# Nanobody variants against a Phyllobacterium DUF982 protein

The target is a DUF982 domain-containing protein from Phyllobacterium.

Target sequence: MEDKTFSTPVMVSLGAMGLRFVASAWEALECLRNQWPQQEGVEYKRAVRICRDALEGWMSAAKARQAFVKAAQRAGVFVDNSSLK

Starting nanobody, numbered sequentially along the chain: QVQLQESGGGLVQAGGSLRLSCTTSGFTLSDADSSWFRQAPGEEREFVGAILVRPGRSYYADSVKGRFTISRDNAKNTFYLQMNSLKTEDTAVYYCAAQDVSRGFLPGLLYWGQGTQVTVSS

Co-folded model of the target and the binder:
Amino acid sequence: MEDKTFSTPVMVSLGAMGLRFVASAWEALECLRNQWPQQEGVEYKRAVRICRDALEGWMSAAKARQAFVKAAQRAGVFVDNSSLK
Amino acid sequence: QVQLQESGGGLVQAGGSLRLSCTTSGFTLSDADSSWFRQAPGEEREFVGAILVRPGRSYYADSVKGRFTISRDNAKNTFYLQMNSLKTEDTAVYYCAAQDVSRGFLPGLLYWGQGTQVTVSS
């Protein structure tokens, strides 16, 4: 299974972990399964499915990134490139 | 104890070049994601660029891509931001940041330097 690298990293804030750069579908799936604040909801489930499908060759890294960003925004952990404090 | 210290800031004319240094201690630089951020007066701090250990590549904000380059010298525990073709909108306080990612699934805290001023005059 080949990792699918994102064109740009996604920045997320994961509680006590602080800021994290997520640069691939594999790293995104790791965050979703092991470090996500709430593992529920449509955007969460879609992000898990799309990131997994990307690792299996059925989806692009770009679509996995998009799904992950949407899940991060819904969960309130997304860090906009221009809004760091 | 982890420490990061920027140096190399200053005043430069538009079109000029400047190299910032971030000297680090308290961690192994080759095991850390190394990044640069900047903050102009009255604005939020913004991402400039990073070298990520995984996947071993450099990434840049669109506004600096092609003009700025991040590099590092692990033997000196120092990473750099080479800034070419500088513009007045590059004027900001530049911060280096680092995060030990050697533990894989549980990265360390993100540490910040104190900032160095870069002023680009027309």
């Amino acid at each position: 299974m080949e990792d699918k690298t994102f064109s740009t990293p996604v920045m997320v804030s994961l509680g006590a972990m602080g800021l994290r750069f997520v640069a691939s579908a594999w790293e995104a799936l790791e965050c979703l399964r092991n470090q996500w604040p709430q593992q529920e909801g449509v955007e969460y489930k879609r992000a898990v499915r799309i990131c997994r499908d990307a690792l299996e060759g059925w989806m692009s890294a770009a679509k996995a990134r998009q799904a992950f960003v949407k899940a991060a925004q819904r969960a309130g952990v997304f860090v906009d490139n221009s809004s760091l404090k | 104890q982890v420490q990061l210290q920027e140096s190399g800031g200053g005043l430069v004319q538009a079109g000029g070049s400047l190299r910032l240094s971030c000297t680090t201690s308290g961690f192994t630089l080759s095991d850390a994601d190394s990044s640069w951020f900047r903050q102009a007066p009255g604005e939020e701090r913004e991402f400039v660029g990073a070298i990520l250990v995984r996947p071993g590549r450099s990434y840049y904000a669109d506004s600096v891509k092609g003009r700025f380059t991040i590099s590092r010298d692990n033997a000196k525990n120092t990473f750099y931001l080479q800034m070419n073709s500088l513009k007045t909108e590059d004027t900001a306080v530049y911060y280096c940041a680092a995060q030990d990612v050697s533990r894989g699934f549980l990265p360390g805290l993100l540490y910040w330097g104190q900032g160095t001023q870069v002023t680009v005059s027309s």

Every structure here is computed, and every binding outcome is inferred from those structures rather than measured.

## The CDR3 and CDR2 loops

The binder's Leu110, in CDR3, rests against target Leu19. If the starting design, our first template, acquires Leu110Phe, which way does binding move?

Prediction: Upward, most likely, and by a lot. Phe110 keeps the contact with target Leu19 and also reaches Gly18 and Phe21, suggesting that the larger ring covers this hydrophobic patch better. Binder Ala50 now meets target Phe21 too, while the backbone of binder Phe105 loses a hydrogen bond to target Gln35. This variant becomes the template.

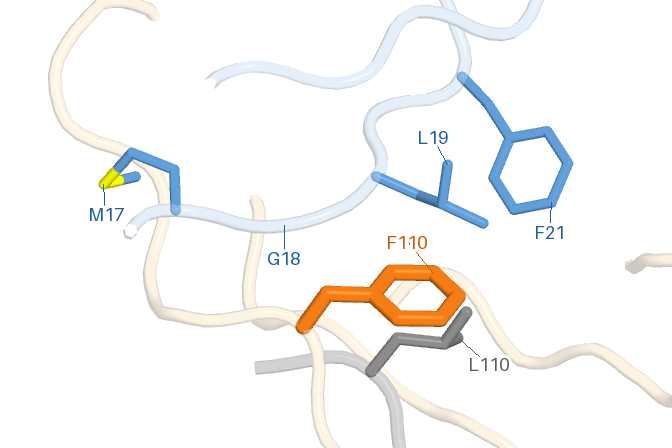
Leu110Phe, with the old side chain in gray, the new one in orange, and target Met17, Gly18, Leu19 and Phe21 in blue. Dashes in these pictures mark polar contacts in a single prediction; the description keeps to bonds found in a majority of the models.

In CDR2, binder Ala50 touches target Phe21. In CDR3, Gly104 grazes target Arg20 and Trp26, and Phe105 lies against target Glu30 and Asn34. Is Ala50Trp/Gly104His/Phe105Asn an upgrade?

Prediction: No, a severe downgrade, with no reliable bound arrangement. Tryptophan may crowd target Phe21, or the ring at binder position 105 may be missed, but the three mutations cannot be judged separately.

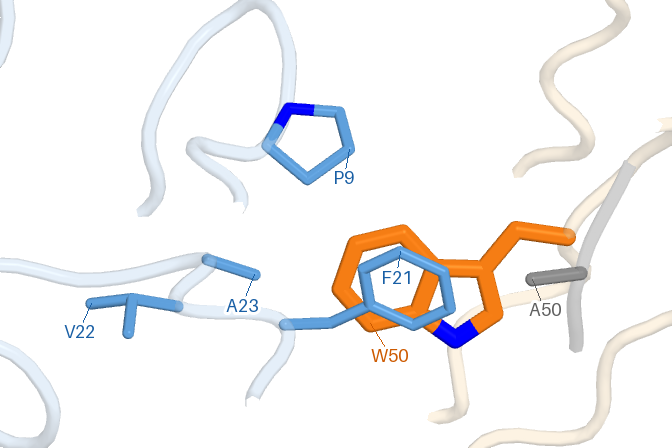
Ala50Trp beside target Pro9, Phe21, Val22 and Ala23.

Binder Leu52, in CDR2, contacts both Pro9 and Phe21 of the target. Does Leu52Ala make the association less stable?

Prediction: Yes, it is expected to become far less stable, and the binder cannot be placed with confidence. Alanine is probably too short to span the two target rings, leaving a gap where leucine supplies nonpolar contact.

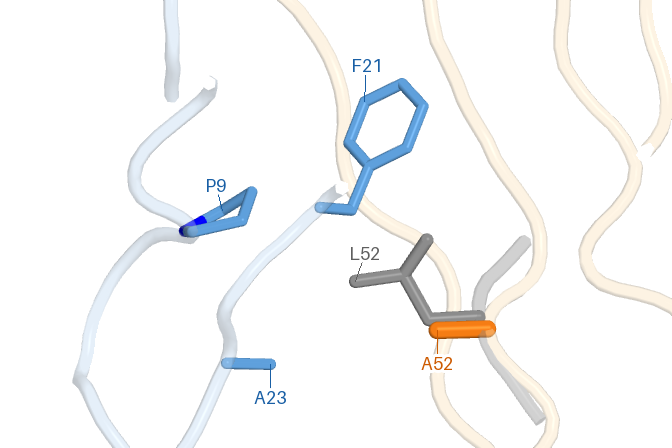
Leu52Ala with target Pro9, Phe21 and Ala23.

Binder Leu52 sits against target Pro9 and Phe21. In CDR3, Phe105 meets target Glu30 and Asn34, and Leu109 meets target Met17. Could Leu52Asn/Phe105Met/Leu109Trp cost the binder some of its grip?

Prediction: Yes, the modelled grip loosens drastically, and no dependable pose emerges. Polar asparagine seems a poor substitute for leucine between two nonpolar rings, although the CDR3 mutations may share the blame.

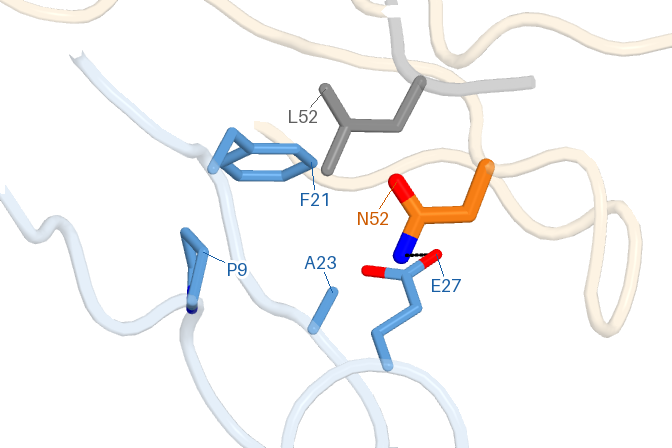
Leu52Asn with target Pro9, Phe21, Ala23 and Glu27.

The methyl group of binder Ala50 lies next to target Phe21. What does Ala50Gly do to binding?

Prediction: It weakens computed binding. Gly50 has no lasting contact with the target, and the binder's framework Phe47 loses touch with target Met11. Even a methyl group appears to fill useful space here, and glycine may also make the backbone more flexible.

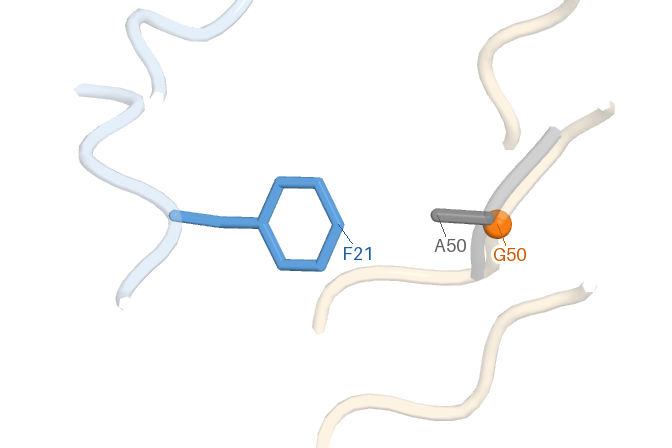
Ala50Gly next to target Phe21.

Binder Tyr59, in CDR2, leans on target Thr8 and Pro9, while Pro107, in CDR3, leans on target Met17 and Arg20. Does Tyr59Leu/Pro107Ala strengthen the binder's hold?

Prediction: No, predicted binding gets weaker. The binder shifts, leaving Leu59 just brushing target Thr5, Phe6 and Ser7, and Ala107 just brushing target Met17. Binder Phe47 and Leu52 lose target Met11 and Pro9, respectively. Target Glu27 loses its salt bridge with binder Arg54 and ends up near the like charge of binder Asp33. New contacts from framework Glu44 to target Asn81 and Ser82 apparently do not compensate.

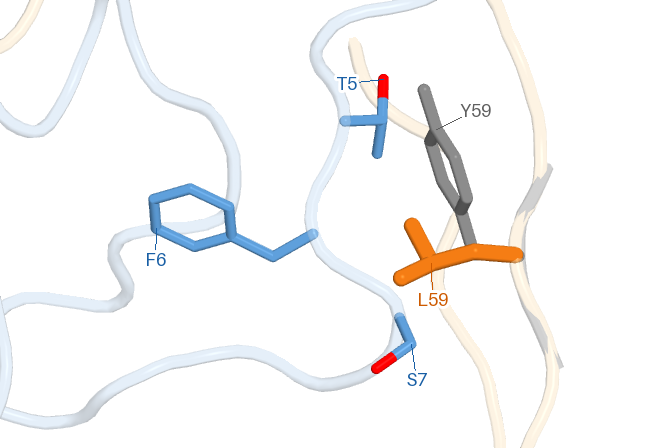
Tyr59Leu with target Thr5, Phe6 and Ser7, the template overlaid on the variant's pose.

The template still has Tyr59 against the target loop at Thr8 and Pro9. If it acquires Tyr59Leu alone, which direction does binding take?

Prediction: Steeply downward, most likely, with no trustworthy pose. Tyrosine's flat ring probably suits the proline-containing loop better than a branched side chain does. Both variants with Leu59 fall behind, though the contacts do not explain why the one that also carries Pro107Ala suffers less.

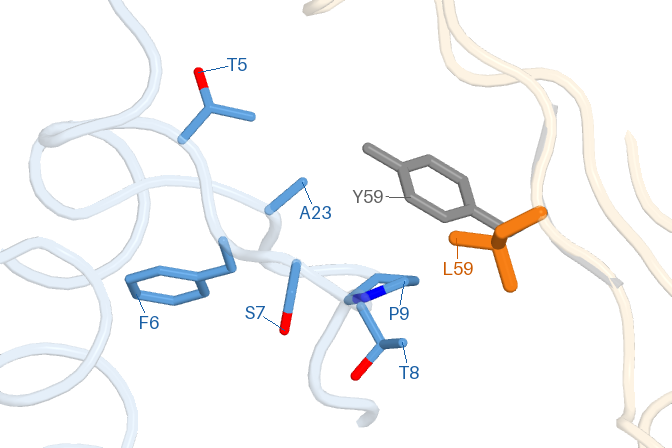
Tyr59Leu with target Thr5 through Pro9 and Ala23, the variant overlaid on the template's pose.

## Along the target helix

Binder Arg54, in CDR2, forms a salt bridge with Glu27 on a target helix, and binder Gly104 skims target Arg20 and Trp26. Is Arg54Tyr/Gly104Asn an upgrade?

Prediction: No, more of a sidegrade. Tyr54 hydrogen-bonds to target Asp3 and lies against it and Ser24, which may offset the lost salt bridge. Asn104 makes only glancing contact with target Trp26 and Glu30. The template is unchanged.

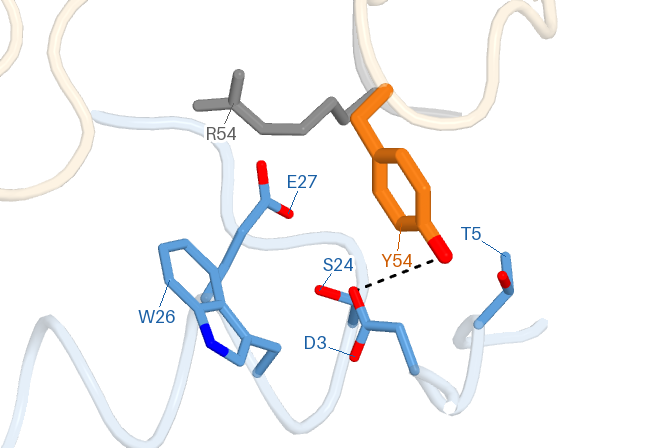
Arg54Tyr among target Asp3, Thr5, Ser24, Trp26 and Glu27.

Binder Gly104 hardly reaches target Arg20 and Trp26, whereas binder Leu109 rests on target Met17. Does Gly104Glu/Leu109Tyr make the association less stable?

Prediction: No, computed stability is about the same. Glu104 only grazes target Trp26 and Glu30. Tyr109 keeps target Met17 and adds Ala16, while binder Tyr59 loses target Thr8. Both mutated positions seem peripheral enough to accept larger side chains, and neither mutation is kept.

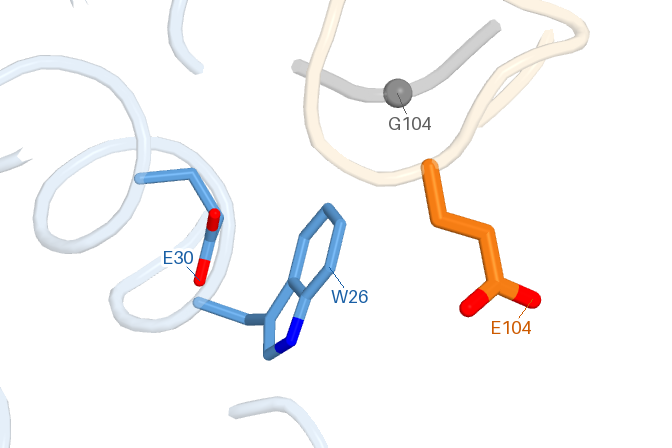
Gly104Glu near target Trp26 and Glu30.

## Around the target's Arg20 and Phe21

Binder Gln99, in CDR3, hydrogen-bonds to the backbone of target Leu19. Asp31 in CDR1 and Val53 in CDR2 have no persistent target contact. Could Asp31Leu/Val53Leu/Gln99Ile cost the binder some grip?

Prediction: No, the modelled grip tightens. Ile99 settles against target Arg20 and Phe21. Binder Phe105 leaves target Glu30 for those same two residues, and its backbone hydrogen-bonds to Arg20. Meanwhile, binder Arg54 loses its salt bridge and binder Pro107 eases away from target Arg20. Since Leu31 and Leu53 remain out of steady contact, better nonpolar packing around position 99 is a plausible cause, though no variant isolates it. All three mutations enter the template.

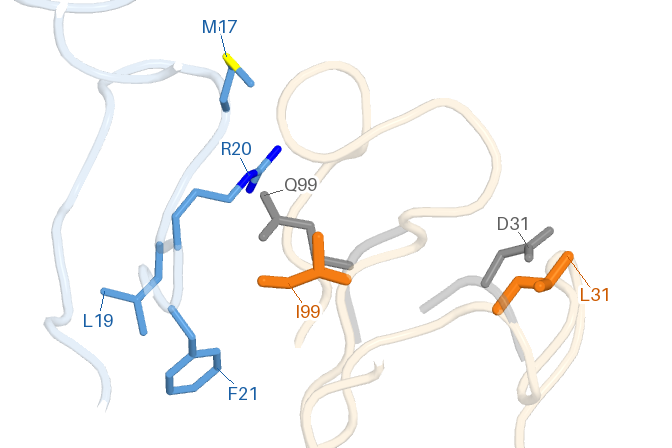
Gln99Ile and Asp31Leu, with target Met17, Leu19, Arg20 and Phe21.

Binder Phe105 now nestles among target Arg20, Phe21, Val22, Glu27 and Cys31, and binder Leu52 still spans target Pro9 and Phe21. What does Leu52Gln/Phe105Trp do to binding?

Prediction: It greatly weakens expected binding, leaving the binder's placement uncertain. Glutamine puts a polar group into a nonpolar contact, and tryptophan may be too bulky for the space between the target's strand and helix. Either or both could be responsible.

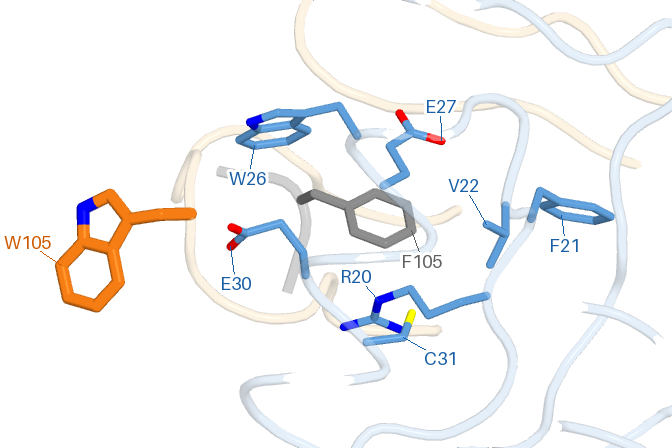
Phe105Trp with target Arg20, Phe21, Val22, Glu27 and Cys31, the variant overlaid on the template's pose.

Binder Ile99 presses on target Arg20 and Phe21, while binder Pro107 now only skims target Met17 and Arg20. Does Ile99Val/Pro107Ser strengthen the binder's hold?

Prediction: Yes, it strengthens predicted binding. The new side chains offer little explanation, as both merely graze target Arg20, with Ser107 also brushing Met17. Elsewhere, binder Leu106 trades a backbone hydrogen bond to target Arg20 for packing against it, and binder Arg57 gains a salt bridge with target Glu2. A smaller residue at 99 and release from proline's rigidity may together let CDR3 settle better. This variant becomes the template.

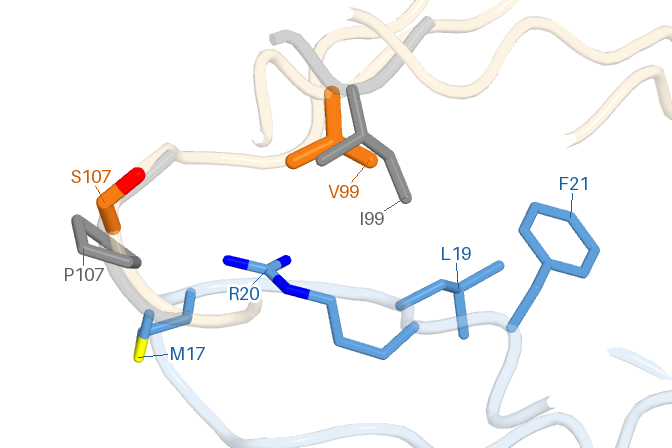
Ile99Val/Pro107Ser with target Met17, Leu19, Arg20 and Phe21.

Binder Ser35, in CDR1, also touches target Phe21. Does Ser35Val make the association less stable?

Prediction: Yes, the modelled association becomes less stable. Val35 still touches target Phe21, but binder Ala50 no longer does, and binder Arg57 loses its salt bridge. Although valine is more hydrophobic, its extra bulk probably disturbs a close fit around the ring.

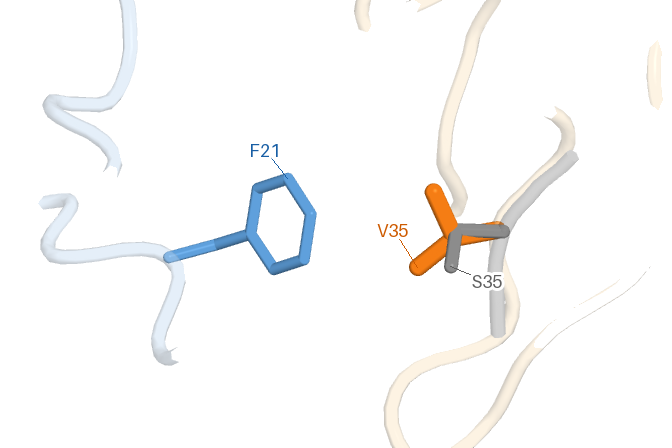
Ser35Val next to target Phe21.

## The target's Met17 region and amino terminus

Binder Leu109 lies on target Met17, and binder Leu31 has no regular partner on the target. Is Leu31Thr/Leu109Asn an upgrade?

Prediction: No, a sidegrade, so the template stands. Thr31 likewise has no partner, Asn109 lightly touches target Ala16, Met17 and Arg20, and the salt bridge from binder Arg57 disappears. Neither leucine appears to contribute much.

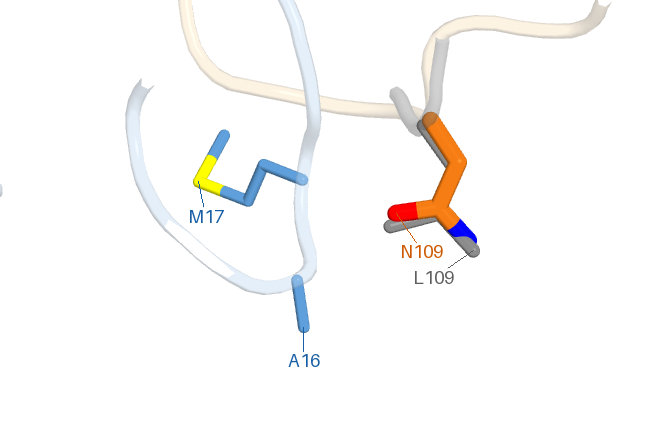
Leu109Asn beside target Ala16 and Met17.

The backbone of binder Gly108 hydrogen-bonds to target Arg20. Binder Phe110 covers target Gly18 and Leu19 and shares a backbone-to-backbone hydrogen bond with Met17. Does Gly108Tyr/Phe110Met destabilize the association?

Prediction: Yes, it is expected to become much less stable. Tyr108 preserves the bond to target Arg20, but Met110, now against target Leu19 and Phe21, lacks the bond to Met17. Binder Ala50 and Phe105 both lose target Phe21 and binder Arg57 loses its salt bridge, although binder Leu106 gains target Asn34. Removing the ring at 110 is a likely cause, given the effect of Leu110Phe, but Tyr108 may contribute.

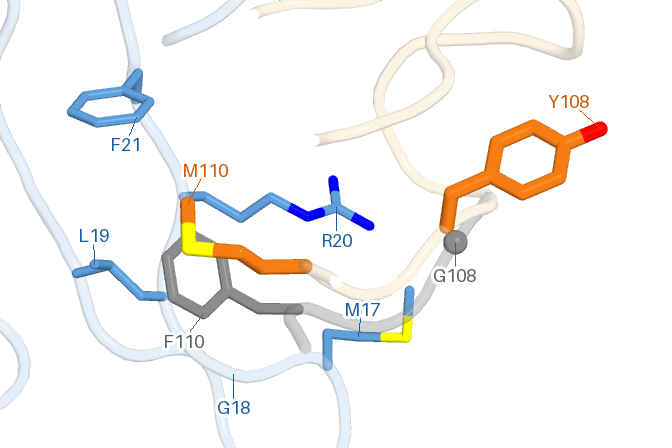
Gly108Tyr/Phe110Met along target Met17 through Phe21.

In CDR3, Leu106 fits among target Arg20, Glu30, Cys31 and Gln35, and Leu109 contacts target Met17. Could Leu106Tyr/Leu109Asn cost the binder some of its grip?

Prediction: Yes, the computed grip loosens. Tyr106 touches target Asn34 and makes a backbone hydrogen bond to Arg20, but gives up leucine's packing. Asn109 only skims the target, and binder Arg57 loses its salt bridge. Because Leu109Asn is tolerated alongside Leu31Thr, suspicion falls on tyrosine being too large for the niche at 106.

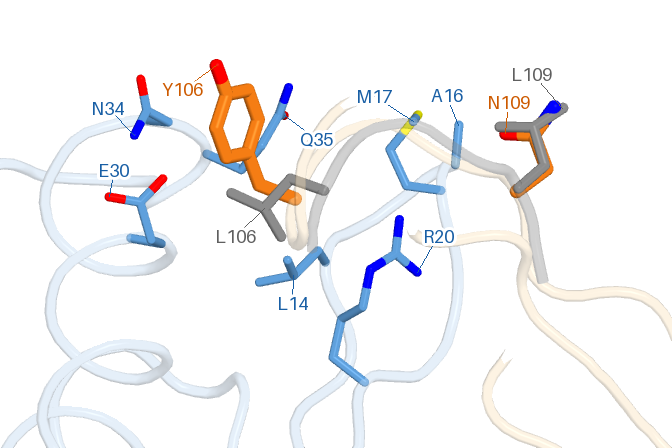
Leu106Tyr/Leu109Asn with target Ala16, Met17, Arg20, Glu30, Asn34 and Gln35.

Binder Arg57, in CDR2, forms a salt bridge with target Glu2. What does Arg57Lys do to binding?

Prediction: Nothing notable; predicted binding holds steady. Lys57 retains the positive charge but makes no consistent target contact, so the bridge seems to be worth little, as is common for ion pairs exposed to water. The template keeps arginine.

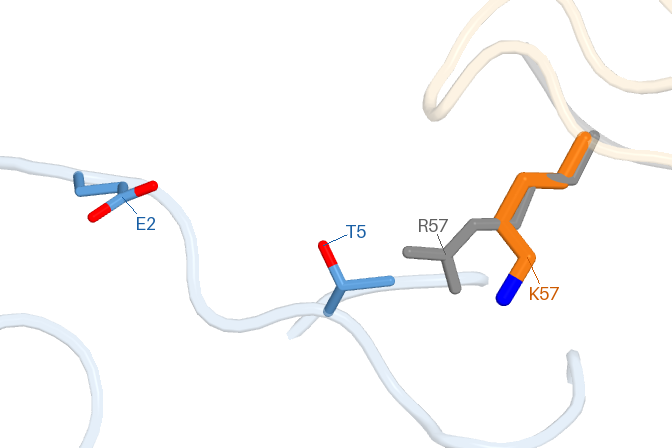
Arg57Lys near target Glu2 and Thr5.

Binder Gly108 hydrogen-bonds to target Arg20 through its backbone. Does Gly108Gln strengthen the binder's hold?

Prediction: No, modelled binding stays roughly where it is. Gln108 makes the same bond, presumably because it requires no particular side chain. Binder Leu106 gains target Asn34, while binder Phe105 loses target Phe21 and binder Arg57 loses its salt bridge. The mutation is not carried forward.

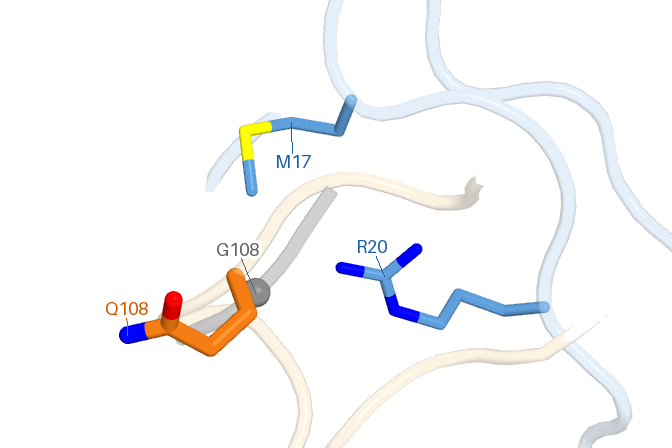
Gly108Gln with target Met17 and Arg20.

## The interface as a whole

The best design carries Asp31Leu/Val53Leu/Gln99Val/Pro107Ser/Phe110 in place of Leu110, and is predicted to bind far better than the starting nanobody, with a confidently modelled interface.

Its sequence: QVQLQESGGGLVQAGGSLRLSCTTSGFTLSLADSSWFRQAPGEEREFVGAILLRPGRSYYADSVKGRFTISRDNAKNTFYLQMNSLKTEDTAVYYCAAVDVSRGFLSGLFYWGQGTQVTVSS

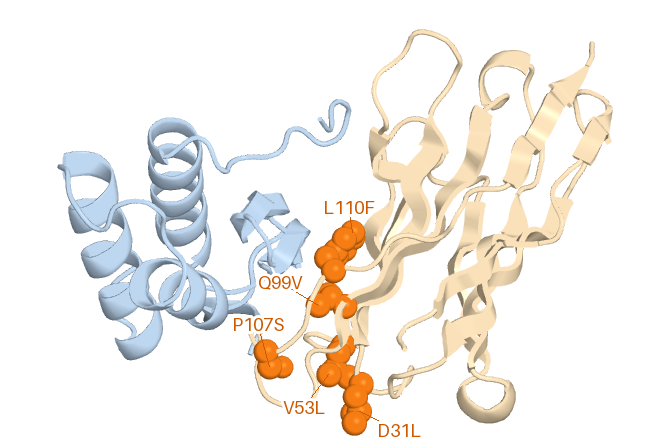
The final complex, with the target in pale blue, the binder in pale orange, and side chains that differ from the start as orange spheres.

The predictions favor a close, largely nonpolar fit around the target strand from Met17 to Val22. Target Phe21 is central, surrounded by binder Ser35, Phe37, Phe47, Ala50, Leu52 and Phe105. Framework Arg45 and Phe47 also pair their backbones with target Leu84 and Asn81, though no variant tests the framework.

On the binder, single mutations give the clearest preferences: phenylalanine at 110 over target Gly18 and Leu19, leucine at 52 between target Pro9 and Phe21, tyrosine at 59 against target Thr8 and Pro9, and the small Ser35 and Ala50 beside target Phe21. Combined mutations suggest, less firmly, keeping Phe105 and Leu106 between the target's strand and helix, and pairing Val99 with Ser107. Binder positions 31, 54, 57, 104 and 109 tolerate some change, 108 accepts glutamine, and neither salt bridge appears essential.

The predictions argue against shrinking binder Leu52 or making it polar, removing the rings at 59 or 110, stripping Ala50 to glycine, and adding bulk at 35 or, probably, at 50, 105 and 106. They favor side chains sized to their space over a general increase in hydrophobicity.